The target was Blc, an outer membrane lipoprotein from Pseudomonadota. Its modelled binding site was a largely hydrophobic surface, formed mostly by loops and helical segments rich in aromatic residues.

Target sequence: MQPVAFRFRAAATWMAALPAAIAISGCAIGSGAKSRDADARLPSVDVASYMGEWKQVAHIPNWFQRQCVSGTKATYKLLERGQIEVRNECQTKSGPDSVVGLARPRAGATVDSGQLRPASLEVAFAPQWLRWMPLVWANYDVVYLSPDRRVAIVTEPSRTYMWVLSRTSDVDASVWRDVESRLAELGFARDQWVKDRS

Starting minibinder, 79 residues: HNFTEFSFKMGRTEYLLGIDAALKAGDAKQAREVLAQLKDYFKDYMENGDPKQVERRAAGIKELLSVVEDKIEALEASQ

This is the structural model for those sequences.
């Protein structure tokens, strides 16, 4: 047994598990002041219209997407009782990688007439037999949605990570201006994030 | 390691998926090796993480490790 070799090998084994939308969440646990995500989150989002495929078009670079070279996307599918299947995929140098997890309304959020209020989920990619545990869930905050609902910004309370998701690879210049303005409002410096290659 | 809230959650998930893969393969020895790495990761977190977050999470970490240990033990007992 080679513990040192295994650490490298363990990282290689899980690379497919960490596409973009997995990379969600800070924690709103603790002081109420850290709940500034309440000020940033959309008041609501229509759950049914949020489902389907979202392409990653910009992000803050992170270690768990280091293998992804192109084609990073998330697909959301509504399940029973308000749960959401999350499938994250990307292309790597060695081929496609994917992982499946679960999302649900964040504690304190409500769904009424198909509207999630506020637009905040929690997501888990841990194995199903561990998903009953609160520790394995991470926050997913929608902080921008374009007027046509085709472009979204997702982040988490710590503002360490951020993703811009789009229904299509091309995003209009006017929507990019709105996205960049919103990111600046939230305290993201332009040099923290990059546009993805299409 | 950067032990912001988010980095802690992502690092934990990677090890848990590895343990699950080993369990699905029937490889209890591999599952134990990955569990040992997860324990080292949590030890590093307990020592170097934000003290308020660490205090809040200590019981949940112990419970998680106990549940994972029981799962591996069940596989070992079946072999």
């Amino acid at each position: 047994m080679q513990p040192v070799a295994f650490r490298f090998r363990a990282a290689a084994t899980w690379m497919a598990a960490l596409p973009a939308a997995i990379a969600i969440s800070g924690c709103a646990i603790g002081s109420g002041a850290k709940s500034r995500d309440a000020d940033a989150r959309l008041p609501s989002v229509d759950v049914a219209s949020y489902m389907g495929e979202w392409k990653q078009v910009a992000h803050i670079p992170n270690w768990f997407q280091r293998q992804c070279v192109s084609g990073t996307k998330a697909t959301y599918k509504l399940l029973e009782r308000g749960q959401i299947e999350v499938r994250n995929e990307c292309q790597t140098k060695s081929g496609p990688d994917s992982v499946v997890g679960l999302a649900r309304p964040r504690a304190g959020a409500t769904v009424d007439s198909g509207q999630l209020r506020p637009a905040s989920l929690e997501v888990a990619f841990a194995p199903q037999w561990l998903r009953w545990m609160p520790l394995v869930w991470a926050n997913y905050d929608v902080v921008y949605l374009s007027p046509d609902r085709r472009v979204a910004i997702v982040t988490e309370p710590s503002r360490t990570y951020m993703w811009v998701l789009s229904r299509t690879s091309d995003v209009d210049a006017s929507v990019w201006r709105d996205v960049e303005s919103r990111l600046a409002e939230l305290g993201f410096a332009r040099d923290q994030w990059v546009k993805d290659r299409s | 390691h950067n032990f912001t809230e988010f980095s802690f959650k992502m690092g934990r998930t990677e090890y848990l998926l590895g343990i699950d893969a080993a369990l699905k393969a029937g490889d209890a020895k591999q599952a134990r090796e990955v569990l040992a790495q997860l324990k080292d990761y949590f030890k590093d977190y307990m020592e170097n993480g934000d003290p308020k977050q660490v205090e809040r999470r200590a019981a949940g970490i112990k419970e998680l490790l106990s549940v994972v240990e029981d799962k591996i033990e069940a596989l070992e007992a079946s072999q």

Binding was never measured, and all structures and outcomes described here were computed predictions.

In the starting complex, binder helix 1 extended from target F64 and Y161, past F125 and W137, to P127 and W129. Helix 3 lay against target W129, L130, W132, M133 and L135, while helix 2 met the target's N-terminal region. Each trial introduced one or more replacements into the working design, the best binder found up to that point.

Trial 1 tested Y15K, and the predicted consequence for complex formation was a loss. Neither the tyrosine nor the lysine at this helix 1 position held a steady contact with the target, yet the binder adopted a different pose. Direct contacts did not explain the result, and the tyrosine was kept.

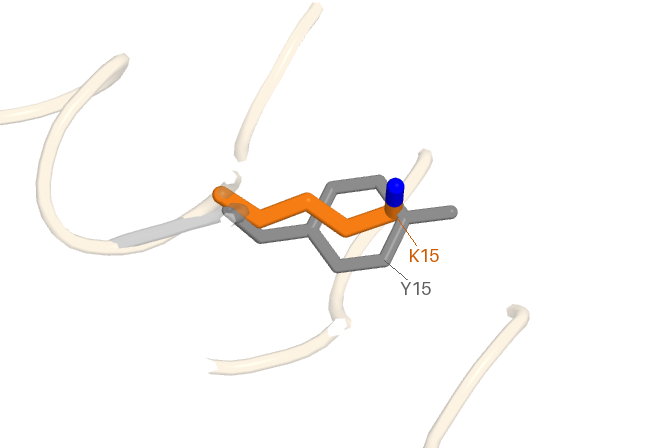
Y15K, with the old binder laid onto the new pose, the old side chain gray and the new one orange; target residues, blue in close-ups, are too distant to appear here. In every panel, a dashed line is a polar contact in that particular model; some don't hold up in repeat predictions, and the text doesn't count them.

In trial 2, bearing L64W, the binder was predicted to bind far less strongly. The helix 3 leucine had nestled among target L130, M133 and L135, whereas the tryptophan variant could not be placed reliably on the target. The indole was probably too bulky for this patch, and the replacement was discarded.

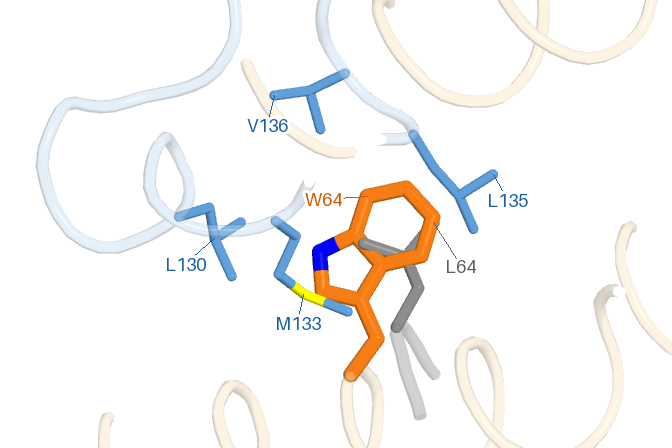
L64W beside target L130, M133, L135 and V136.

In trial 3, the binder bearing G18M/V68F was modelled to engage the target less tightly than the working design. On helix 1, M18 reached target F8, A12 and M15, where glycine had made no stable contact. On helix 3, F68 kept the valine's partners, target W129 and L130. However, the pose shifted, separating binder L23 from target W129 and binder V67 from target L130. Added bulk at either position may have disturbed this packing, and neither replacement was kept.

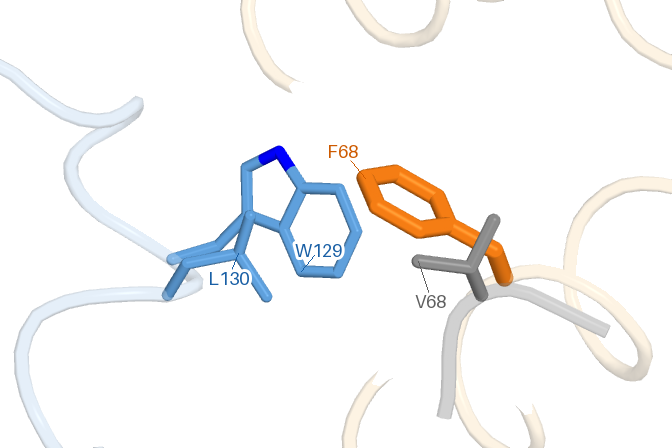
V68F beside target W129 and L130.

In trial 4, the N2D/T4S variant outperformed the working design in predicted binding. Before and after replacement, these N-terminal loop positions only grazed target Y161 and T160, respectively. In the shifted pose, binder S7 gained a hydrogen bond to target W63, binder E14 met target M15, and binder A21 met target W14. The benefit may have come from reseating helix 1, although it could not be assigned to either replacement alone. Both were carried forward.

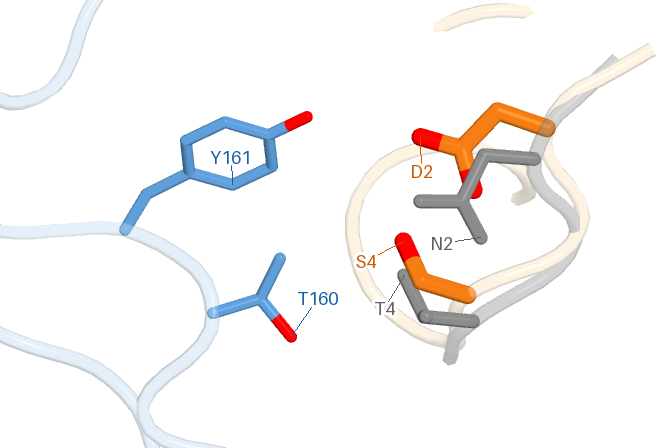
N2D/T4S with target T160 and Y161.

Under F6R/L64Y, in trial 5, the interface was predicted to become much weaker. Binder F6 on helix 1 had rested against target I22, F64, E156, Y161 and W163, and binder L64 against target L130, M133 and L135. The variant had no dependable pose and was discarded. A large ring at position 64 recalled L64W, but a charge in the mostly nonpolar surroundings of position 6 could also have contributed.

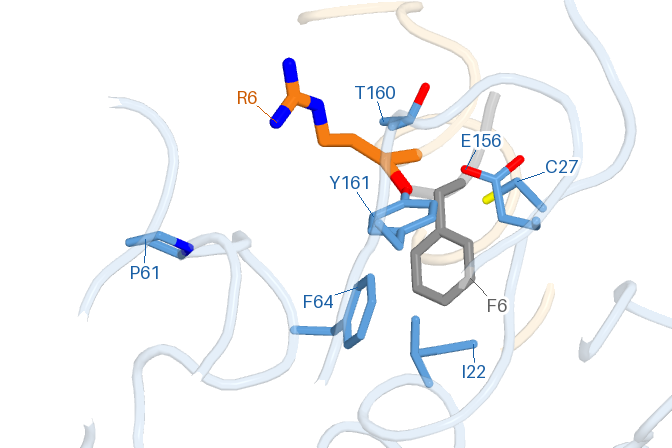
F6R among target residues including I22, F64, E156 and Y161.

Trial 6 introduced Y41E, which made essentially no difference to predicted complex formation. The helix 2 tyrosine had touched target V4, while the glutamate found no lasting partner. As the pose shifted, target L135 exchanged its contacts with binder R12 for packing against binder F8, and binder E14 left target F8. The tyrosine's contact appeared dispensable, but the working design was left unchanged.

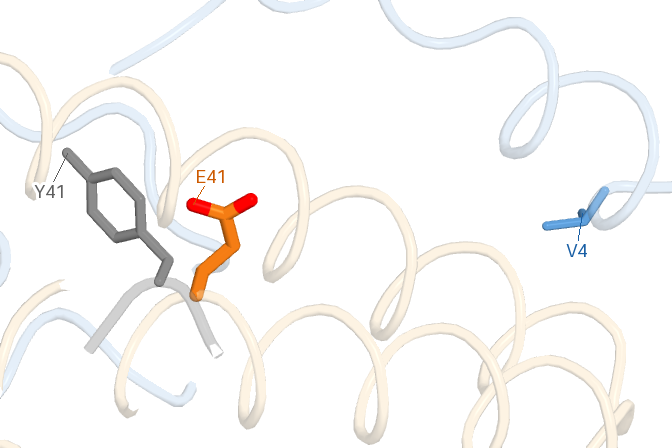
Y41E next to target V4.

With E14D/L23W, in trial 7, the binder was expected to bind less strongly. On helix 1, E14 had formed a salt bridge with target R66 and lain against target F8 and M15; the shorter aspartate contacted target T13 instead. Binder L23 had touched target W129, but the tryptophan made no steady contact. Binder Y15, A21 and Q37 also lost contacts near the target's N-terminus. Either replacement could have been responsible, and both were dropped.

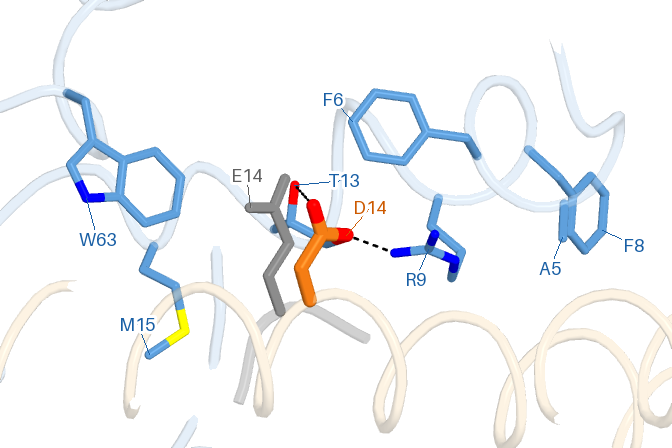
E14D with nearby target residues, including F8, T13, M15 and W63.

In trial 8, the binder bearing R57N was predicted to engage the target more tightly than the working design. The helix 3 arginine had lacked a stable partner, whereas the asparagine settled against target L135. A compact, neutral side chain plausibly suited the edge of this hydrophobic patch better than a long, charged one. The gain came even though binder E14 and Y15 left target F8 and binder A21 left target W14. R57N was carried forward.

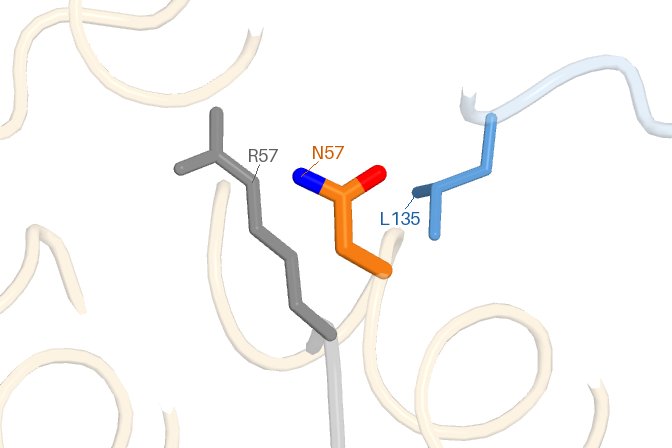
R57N next to target L135.

In trial 9, the K71R variant's computed binding paralleled that of the working design. Both side chains lay against target W129 from helix 3, despite a shift in pose. Each offers an aliphatic stem and a positive tip, features compatible with an indole ring, which probably made them interchangeable. The lysine was retained.

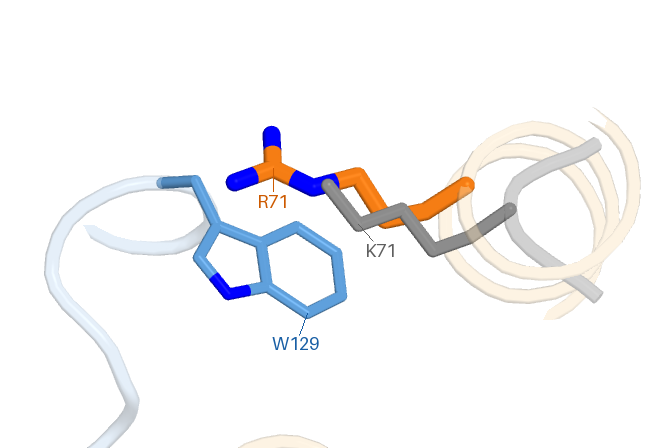
K71R next to target W129.

Trial 10 tested D2Y/S4F, with a large predicted loss in complex formation. Binder D2 had brushed target Y161, but neither new aromatic residue in the loop found a steady partner. The binder moved, its F6 lost target W163, and its E14 lost the salt bridge to target R66. The rings may have altered how helix 1 was seated while adding no packing of their own. The pair was rejected.

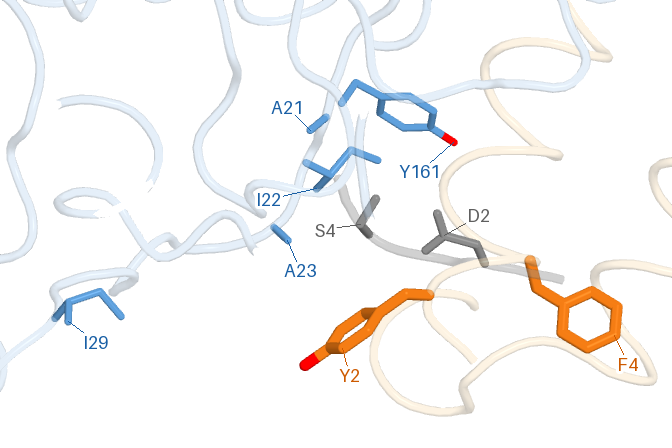
D2Y/S4F with target A21, I22, A23, I29 and Y161.

Under D20K, in trial 11, the modelled interface became weaker. The helix 1 aspartate had touched target P127 and formed a hydrogen bond with target W129; the lysine kept only the proline contact. Binder L17 also parted from target P127, and binder L64 from target L130. A carboxylate can accept a hydrogen bond from the indole NH and a lysine side chain cannot, which likely contributed to the loss. D20 was kept.

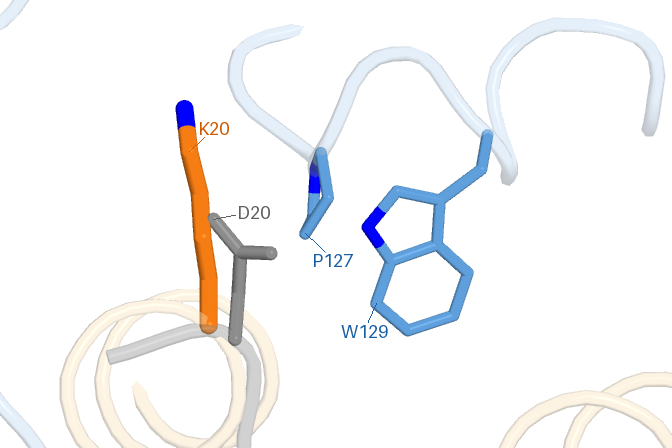
D20K beside target P127 and W129.

In trial 12, bearing D2I/M10Y, the binder was predicted to bind much less strongly. Position 2 lost its light contact with target Y161. On helix 1, M10 had fitted against target P19, W63 and F64, whereas the more rigid tyrosine met target F64 and F125. The salt bridge between binder E14 and target R66 again disappeared. The effects of a nonpolar loop residue and a bulkier helix residue could not be separated, and neither was retained.

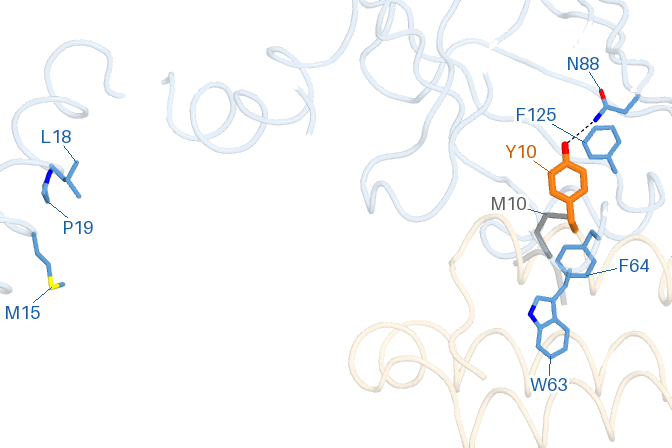
M10Y among target residues including M15, P19, W63, F64 and F125.

In trial 13, the binder bearing D2L was computed to engage the target less tightly than the working design. A glancing contact with target Y161 gave way to one with target W63, and binder Y15 regained target F8. These small changes did not readily explain the loss. The single replacement nevertheless suggested that position 2 preferred a polar residue, consistent with the pairs containing D2Y and D2I. The aspartate stayed.

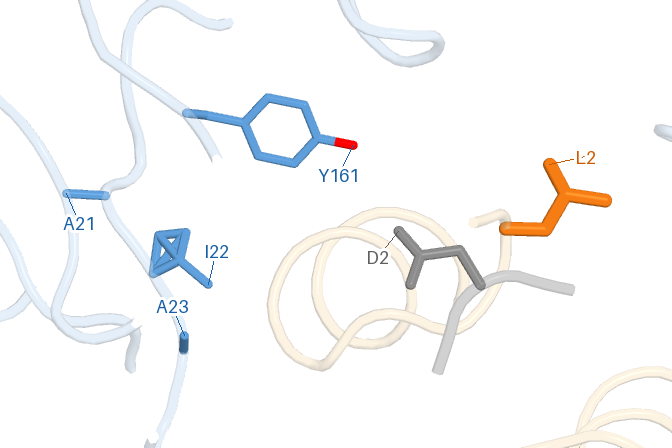
D2L with target A21, I22, A23 and Y161.

In trial 14, the R12M variant's predicted binding surpassed that of the working design. The helix 1 arginine had leaned on target L135 and formed a hydrogen bond with its backbone. Methionine gave up that bond but packed against both target L135 and V136. Binder T13 also gained target M15, while binder L64 lost target L130. A flexible, uncharged side chain apparently matched this aliphatic surface better, and R12M was carried forward.

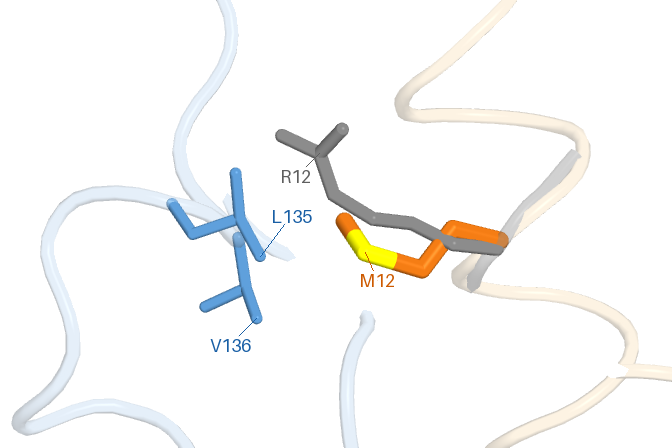
R12M beside target L135 and V136.

Under L64H, in trial 15, the interface was predicted to weaken. Histidine preserved the leucine's contacts with target M133 and L135 and added target V136, while binder K9 exchanged a hydrogen bond to the backbone of target L135 for simple packing. A polar ring probably suited this hydrophobic patch poorly despite the added contact. Together with the tryptophan and tyrosine variants, this argued against rings at position 64, and the leucine remained.

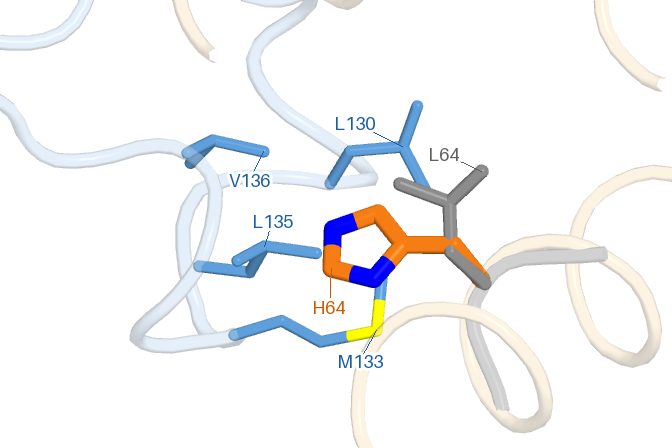
L64H beside target L130, M133, L135 and V136.

Trial 16 introduced S7L, with no appreciable consequence for predicted complex formation. The helix 1 serine had formed a hydrogen bond with target W63, and the leucine rested against that residue instead. Binder D2 lost a hydrogen bond that it had by then formed with target Y161. Nonpolar packing may have offset the lost polar interactions, and the replacement was not adopted.

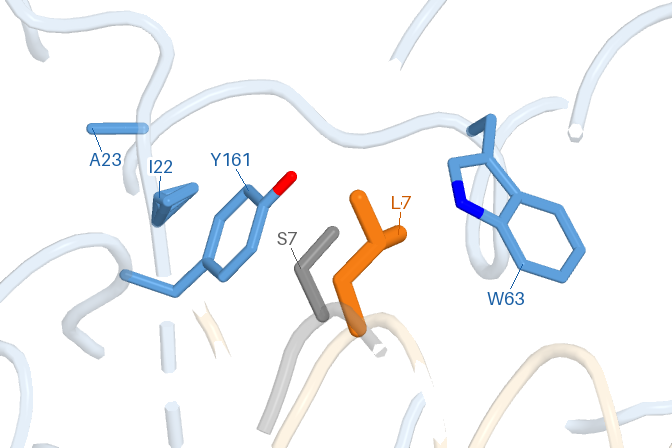
S7L with target I22, A23, W63 and Y161.

With S7G/S66A, in trial 17, the binder was expected to bind with about the same strength. Glycine lost the hydrogen bond to target W63 and only skimmed that residue, while position 66 on helix 3 had no steady target contact in either form. Binder M10 and T13 left target M15, and binder E14 lost its salt bridge to target R66. That bridge alone therefore seemed unlikely to explain the earlier large losses. The working design was unchanged.

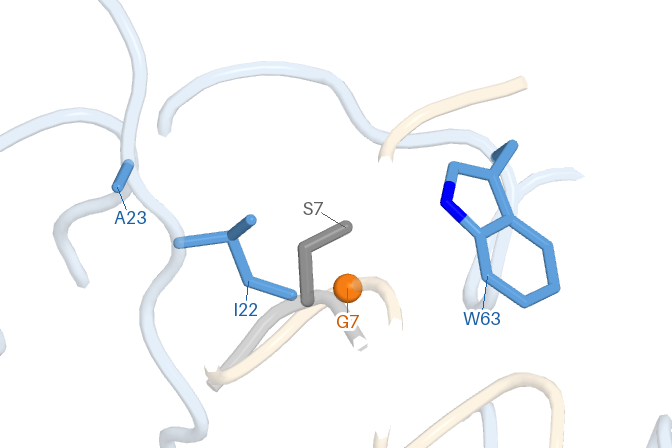
S7G with target I22, A23 and W63.

In trial 18, the binder bearing F6A was modelled to engage the target about as tightly as the working design. The phenylalanine had contacted target I22 and A138, whereas the alanine met target Y161 in a shifted pose. Binder S7 gained packing against target W63, and binder M10, T13 and E14 all left target M15. The ring appeared nonessential in this background, perhaps because helix 1 could resettle, but the replacement was not adopted.

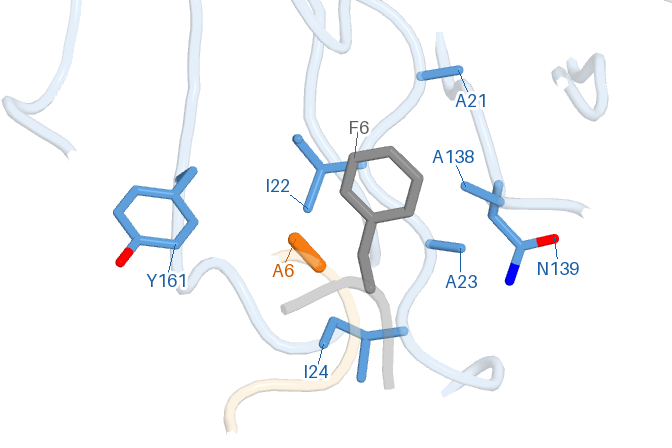
F6A among target residues including I22, A138, N139 and Y161.

The best design overall was the one reached in trial 14. It carried N2D/T4S/R12M/R57N, had a confidently modelled interface, and was predicted to bind far better than the starting minibinder.

Final sequence: HDFSEFSFKMGMTEYLLGIDAALKAGDAKQAREVLAQLKDYFKDYMENGDPKQVERNAAGIKELLSVVEDKIEALEASQ

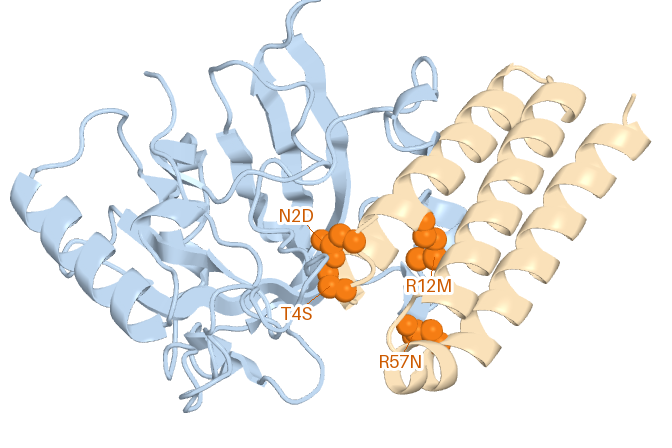
The whole final complex, with the target pale blue, the binder pale orange and the side chains of N2D/T4S/R12M/R57N as orange spheres.

Overall, the predictions favored a binder that covered the target's hydrophobic stretch from F125 to A138 with moderately sized, mostly nonpolar side chains. Binder M12, L16, L17 and L23 on helix 1 and L64, V67 and V68 on helix 3 supplied much of this packing, with M10 reaching target W63 and F64. Around target L135, the preferred binder residues were leucine at 64, methionine at 12 and neutral asparagine at 57. Target W129 was well served by a hydrogen bond acceptor at binder position 20 and either lysine or arginine at 71. Binder K9 bonded to the backbone of target L135 and W137, although it was never varied. In the binder's N-terminal loop, the small polar pair D2 and S4 was favored, while positions 6, 7, 41 and 66 each tolerated at least one replacement.

The predictions disfavored rings at binder position 64, hydrophobic residues at 2, and lysine at 15 or 20. G18M/V68F and E14D/L23W were also unfavorable, though tested only as pairs. Added contacts did not reliably improve predicted binding, and matching side chain size and polarity to the surface around target W129 and L135 appeared to matter more.